Tuning a nanobody against citrate lyase holo-[acyl-carrier protein] synthase

The starting design is a 118-residue nanobody that sits across helices and strands of citrate lyase holo-[acyl-carrier protein] synthase from Bacillota. Nothing here rests on binding measurements; every structure and effect is a prediction.

Target sequence, possibly a single domain: MQGEQVVLTDMLQCRERRAQIQDTFIEQYHCPVISFCMNILGPVKTNEQIRTAFDCGKNMLLLKLEQAQADIKNSIEIHEKTGDELLLSIDCPAEKIKDITTEIEETHPIGRLFDMDVIDTDGQKLSRPSYRKCIICGCQAQECARTRKHTVEEMQAKIEEMLKKGDLKC

Starting nanobody: QVQLQESGGGLVQPGGSLRLSCAASGFTISTYNMSWVRQAPGEGREWVSSILLGDGSAYYADSVKGRFTIARDNVKNTLYLLMDSLKSDDTAVYYCARNDVYKGMTSWGQGTQVTVSS

The two are predicted to dock like this:
């Protein structure tokens, strides 16, 4: 995976900033928040291919929100070495937003690379109605991770394969 | 017509300070998210800072956090970037931009050059 490598402290600062933005949006607008980033394993979190895939996910998300007539109160988009991020404050019931994000993650050709979290007005992240599928075997992803069913190298190779297919489909 | 005009760049020594200004016309800056972005020679554009509509919450790239401050003056309709403890890595053309959630950064100024030389 080509690109700038990040370390743990970079990722901790990134997560803190993200949480601060989420809290700010909830305090200001009293609406749920979508927090979208790419689900990329390894120390490289962004490059041209990953950014292209992120932009595909962003465009699909915005299209689905527009079709649902969801009112976007505010947004911020950040591109750092720690990854590509989009946060949206949405005046729409959190469960409806979660249905939209889950549909994208499950049906988009590279949707398993999207990580579209929904944070409700109480600051709690909504759970998926079904488990996320493993990108390699299609089994429950949490179970595959817990049992270490696939190597890091296998998972990174699959991610790179999916990114190449995303370029062709986007 | 929406226009953004950056100014305040220049040559400064490492450790020095500058204040960049972005005068906005054709819209009210407090009703949009506003950003500073920079571009070093041969590089892509790098996000520096954003100030949000509403309460004016501000966010910064890790490379400038603690050194730069974004601010706006709603009376003058002007966005600022206060830059302290400047480093050679801060050398770039600095642009202000208006953010739109559907279209991204849709309006840009001409930029102002900041050069930090040892």

Numbering is sequential along each chain and follows no antibody scheme. Residues belong to the nanobody unless marked as the target's. CDR1 hydrogen-bonds to target N74 and S75, CDR2 reaches from that strand to the target helix spanning I21 to Q28, and CDR3 rests on target L62 and I72. Each variant is built on, and compared with, the template: the best design so far.

Q: N33 in CDR1 hydrogen-bonds to target N74 and the backbone of target S75, while S57 in CDR2 grazes target T24. What does N33S+S57K do?

A: Predicted binding is weaker, and no reliable pose emerges. Serine may be too short to keep those hydrogen bonds, though the lysine could also contribute.

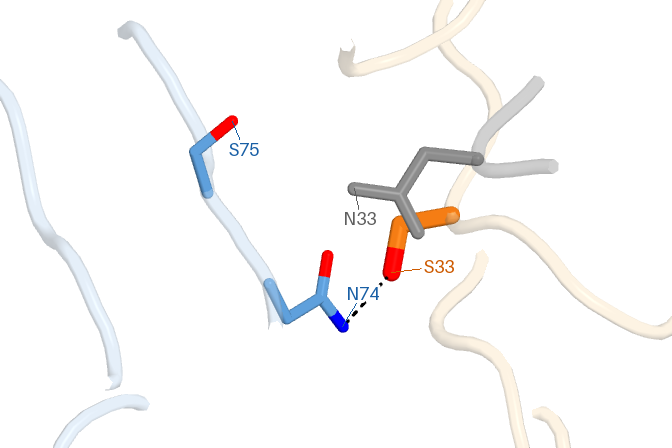
N33S beside target N74 and S75, with the old side chain gray, the new one orange and target residues blue. These views use one predicted model apiece and draw its polar contacts as dashes; some don't hold up in repeat predictions, and the text doesn't count them.

Q: D55 in CDR2 lies against target Q28, and Y102 in CDR3 against target L62 and I72. How does D55S+Y102R fare?

A: It is predicted to diminish binding, with uncertain placement. Charged arginine probably suits those hydrophobic partners less than a ring does.

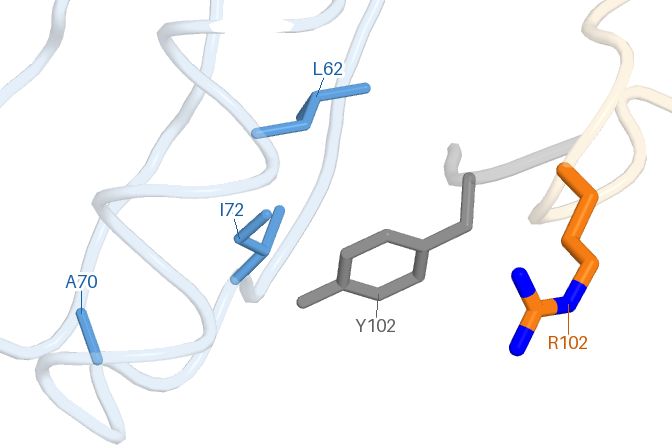
Y102R overlaid on the template pose, near target L62, A70 and I72.

Q: Y59 in CDR2 touches target I21 and I76 and hydrogen-bonds to target T24; V101 in CDR3 meets target I72. What about Y59Q+V101R?

A: Predicted binding is much weaker. The new contacts are unresolved, but both substitutions put polar groups where hydrophobic packing was, a plausible cost.

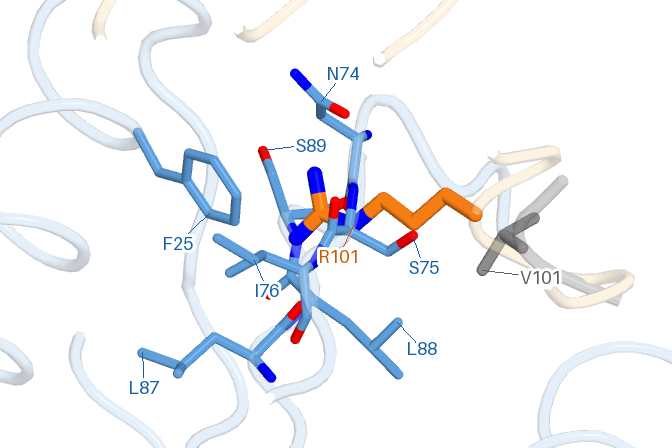
V101R overlaid on the template pose, near target F25, N74, S75 and I76.

Q: With D55 still against target Q28, and Y102 against target L62 and I72, what follows from D55T+Y102W?

A: The pair is predicted to boost binding and becomes the template. T55 only brushes target Q28, while W102 keeps tyrosine's partners and adds target L65 and E66. The larger ring likely covers more of that helix, although the two effects cannot be separated.

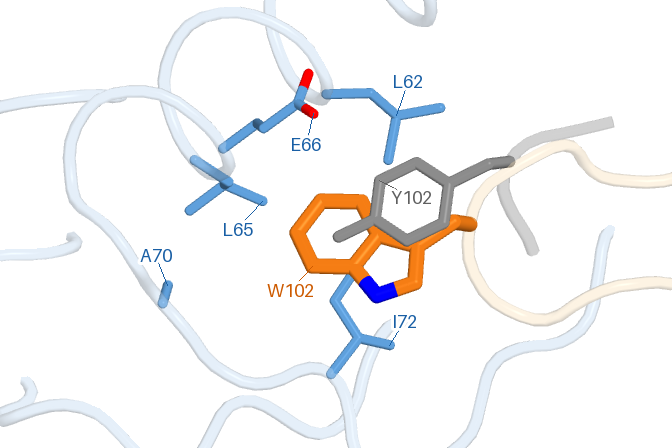
Y102W among target L62, L65, E66 and I72.

Q: Y59 contacts target I21, T24 and I76, and G104 in CDR3 skims target E77. What does Y59R+G104A bring?

A: Much weaker predicted binding, without a dependable pose. Losing the aromatic ring may matter, as may restricting the loop's flexible glycine.

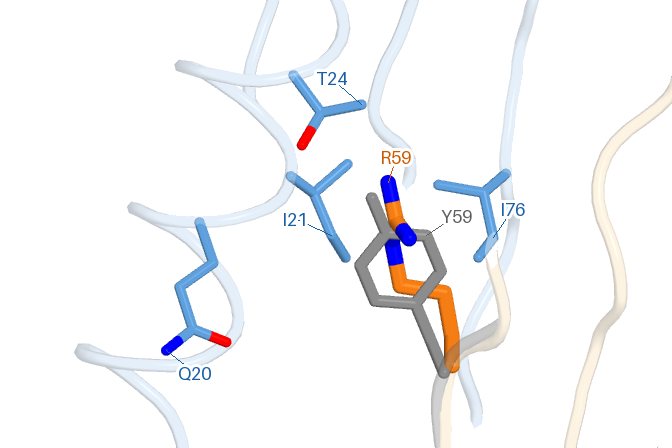
Y59R overlaid on the template pose, near target I21, T24 and I76.

Q: V101 now touches target I72 and N74, and its backbone hydrogen-bonds to target S75. W102 covers target L62, L65, E66 and I72. How does V101Y+W102F compare?

A: It is predicted to diminish binding sharply, and its pose is unclear. Tyrosine may crowd the strand while phenylalanine covers less of the helix.

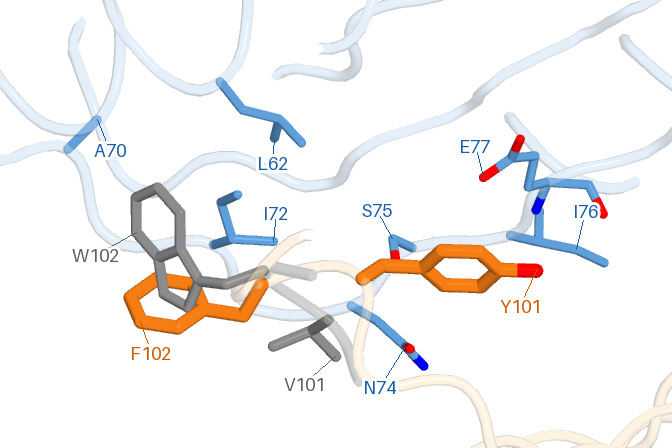
V101Y+W102F overlaid on the template pose, near target L62, I72, N74 and S75.

Q: L53 in CDR2 leans on target N74. What happens with L53F?

A: Predicted binding is stronger, and F53 joins the template. It still meets target N74, perhaps offering the amide a broader, flatter face. Elsewhere, S57 gains a hydrogen bond to target Q28 and framework D62 a salt bridge with target R17, suggesting that the nanobody settles a little differently.

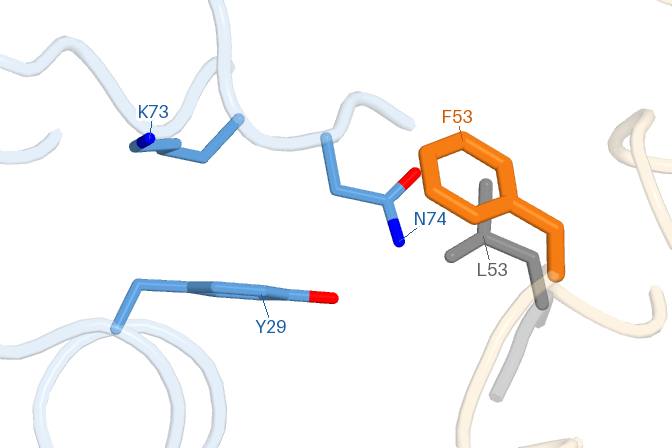
L53F beside target Y29, K73 and N74.

Q: In CDR2, S50 sits against target I76, and T55 now hydrogen-bonds to target Q28. What comes of S50K+T55K?

A: Predicted binding is far weaker, with no trustworthy placement. A long, charged lysine probably fits poorly where serine meets isoleucine, and the threonine's hydrogen bond may also go.

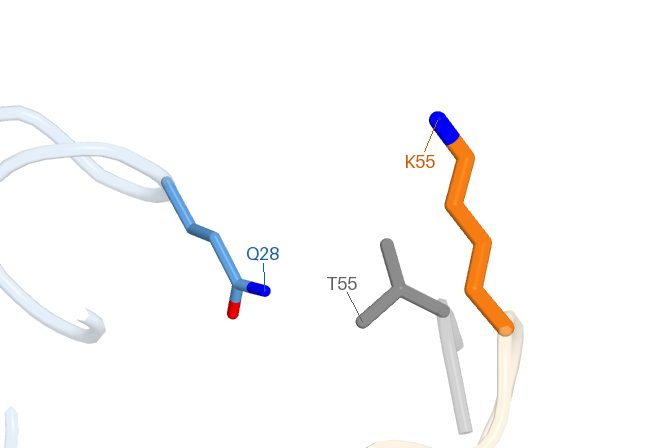
T55K overlaid on the template pose, beside target Q28.

Q: At those same contacts with target I76 and Q28, what does S50W+T55S do?

A: This too is predicted to diminish binding greatly, leaving the pose unsettled. Tryptophan and lysine differ chemically but both outsize serine, so space at position 50 may be limited.

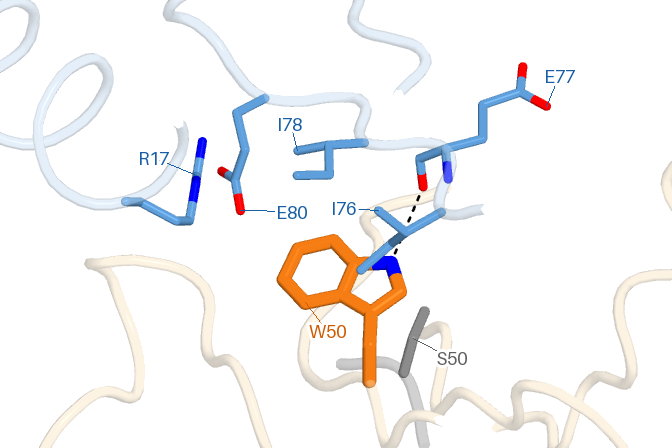
S50W near target R17, I76, I78 and E80.

Q: Y59 rests on target I21 and I76, and V101 on target I72. How about Y59W+V101T?

A: Predicted binding is much weaker, and contacts cannot be assigned. Tryptophan may be too wide here, while threonine keeps valine's shape but brings a hydroxyl to a hydrophobic contact.

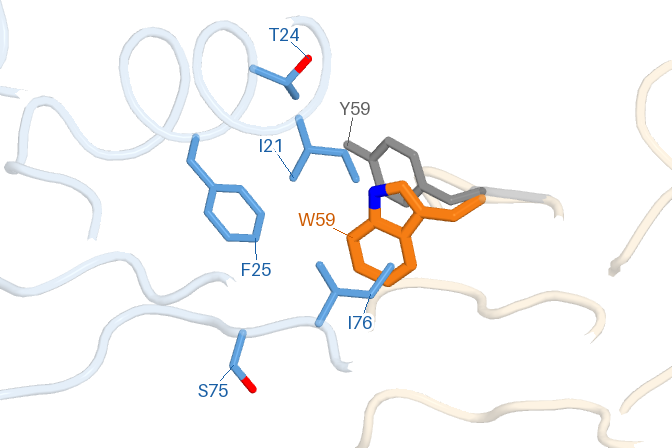
Y59W overlaid on the template pose, near target I21, T24, F25 and I76.

Q: F53 meets target N74, and W102 lies on target L62, E66 and I72. What is the effect of F53Y+W102L?

A: The variant is predicted to diminish binding severely and has no convincing pose. Leucine likely lacks the ring's reach, though the added hydroxyl at position 53 could also interfere.

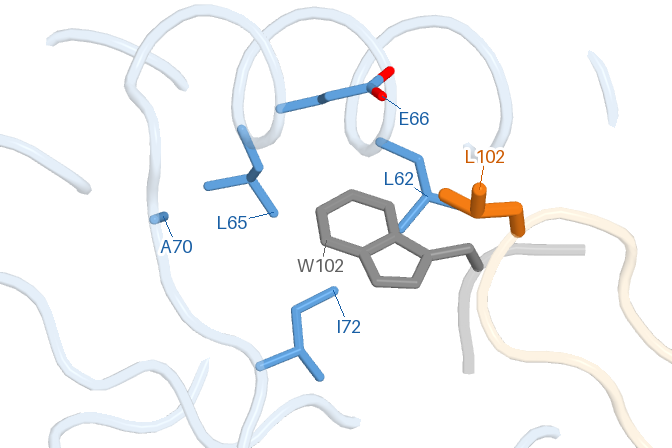
W102L overlaid on the template pose, near target L62, E66 and I72.

Q: T31 in CDR1 has no lasting target contact, whereas W102 touches target L62, E66 and I72. Where does T31D+W102R lead?

A: To far weaker predicted binding and an uncertain pose. Arginine could in principle pair with target E66, but that seems not to replace aromatic packing. The aspartate's share is unknown.

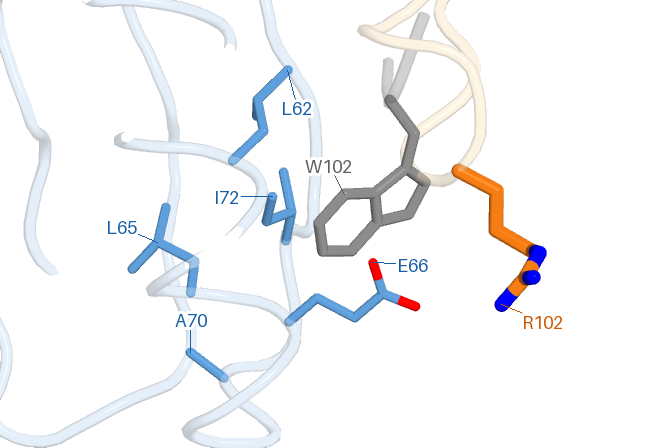
W102R among target L62, L65, E66 and I72.

Q: N33 hydrogen-bonds to target N74 and S75, and S50 adjoins target I76. How does N33D+S50T turn out?

A: Predicted binding is much weaker, without a reliable arrangement. Aspartate cannot donate hydrogen bonds as asparagine does, and threonine adds a methyl where room may be scarce; either could be responsible.

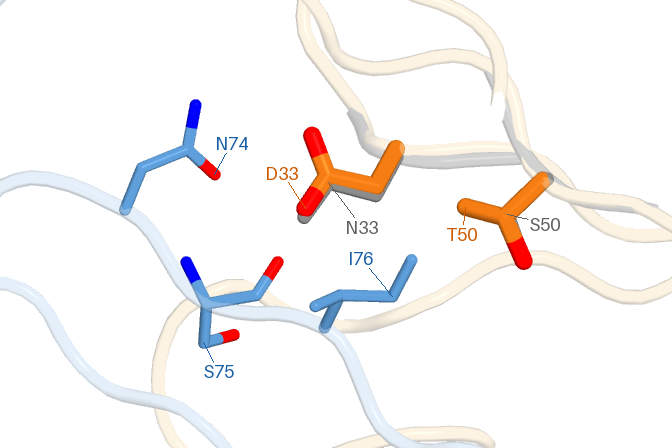
N33D+S50T overlaid on the template pose, beside target N74, S75 and I76.

Q: In CDR3, M105 grazes target E77 and T106 makes no consistent target contact. What does M105I+T106D do?

A: It is predicted to boost binding, and both substitutions enter the template. Neither new residue touches the target steadily. V101 gains contact with target N74, while framework W47 loses a backbone hydrogen bond to target H79. These contacts do not clearly explain the gain; an effect on loop shape is possible.

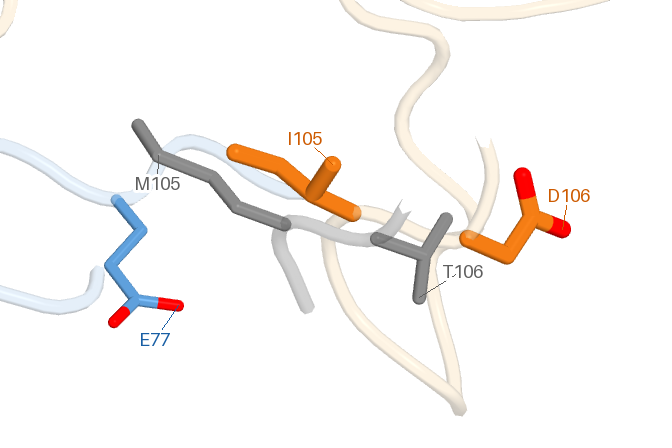
M105I+T106D shown with target E77.

Q: W102 spans target L62, L65, E66 and I72. What happens with W102I alone?

A: Predicted binding is far weaker. Isoleucine only skims target L62 and I72, and V101 stops packing against target S75. New hydrogen bonds, from Y59 to target T24 and from the V101 backbone to target S75, do not compensate. This patch apparently needs breadth as well as hydrophobicity.

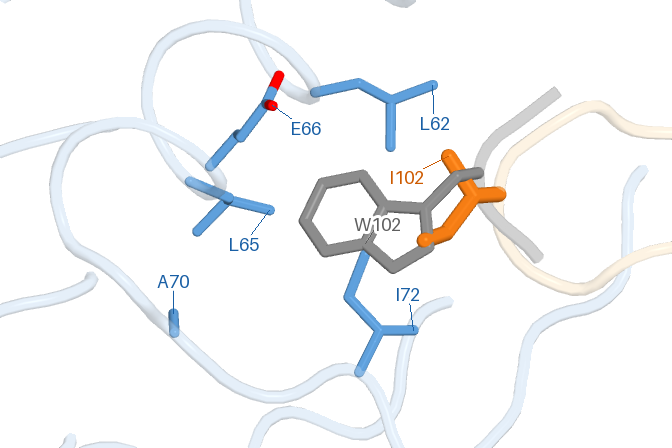
W102I among target L62, L65, E66 and I72.

Q: V101 lies along target I72, N74 and S75, next to W102 on the helix. What about V101G+W102F?

A: It is predicted to diminish binding greatly, with no clear pose. Both substitutions remove packing surface, and glycine may also loosen the loop.

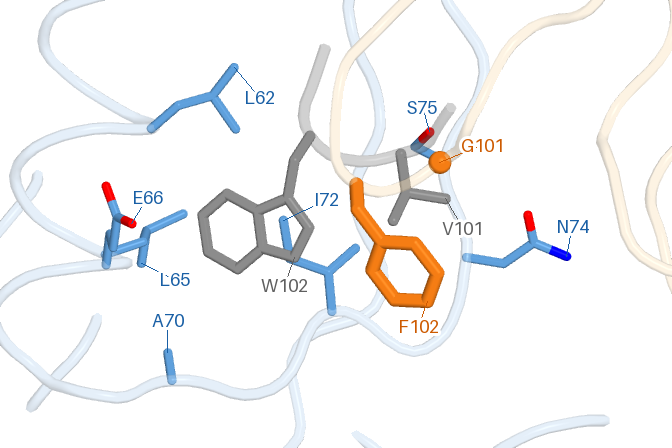
V101G+W102F overlaid on the template pose, near target L62, I72, N74 and S75.

Q: L52 in CDR2 nestles against target F25 and I76, and F53 against target N74. How does L52F+F53Y fare?

A: Predicted binding is much weaker, and the placement is doubtful. Phenylalanine may overfill leucine's space, or the tyrosine hydroxyl may fit poorly; neither is tested alone.

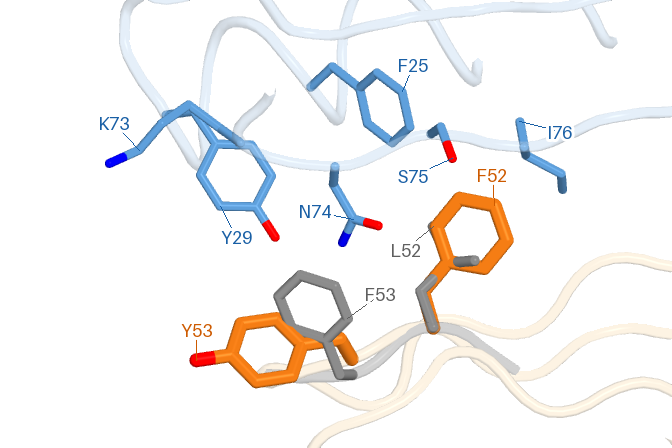
L52F+F53Y overlaid on the template pose, near target F25, Y29, N74 and I76.

The best design overall carries L53F+D55T+Y102W+M105I+T106D. Its predicted binding is far stronger than the starting design's, and its interface is modelled with confidence.

Final nanobody: QVQLQESGGGLVQPGGSLRLSCAASGFTISTYNMSWVRQAPGEGREWVSSILFGTGSAYYADSVKGRFTIARDNVKNTLYLLMDSLKSDDTAVYYCARNDVWKGIDSWGQGTQVTVSS

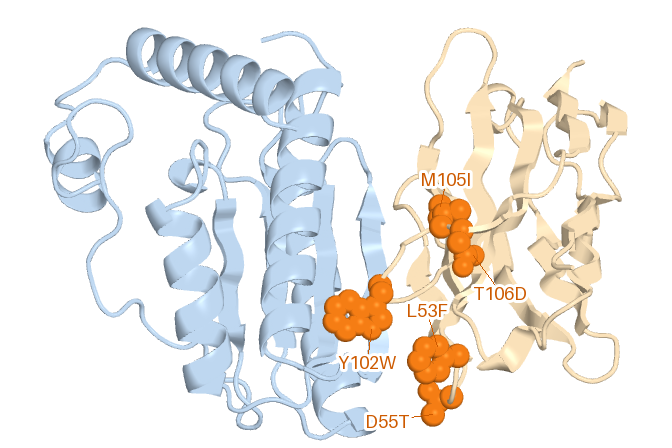
The final complex, with the target pale blue, the nanobody pale orange and side chains that differ from the start as orange spheres.

Against this target, the predictions favor a broad aromatic side chain at position 102, with tryptophan covering target L62, L65, E66 and I72, and phenylalanine at position 53 against target N74. Single substitutions support both choices.

The other preferences are less certain because they come from paired changes. They are an amide at position 33 to hydrogen-bond with the target strand, a small serine at 50, leucine at 52 and tyrosine at 59 around target I76, and a compact hydrophobic valine at 101. I105 and D106 are favored together despite lacking steady contacts. In the final model, T55 and S57 also hydrogen-bond to target Q28, D62 pairs with target R17, and W47 rests on target I78 and E80.

The predictions argue against smaller or charged side chains at position 102, extra bulk at 50 or 52, replacing the amide at 33, and polar substitutes at the hydrophobic contacts of 59 and 101.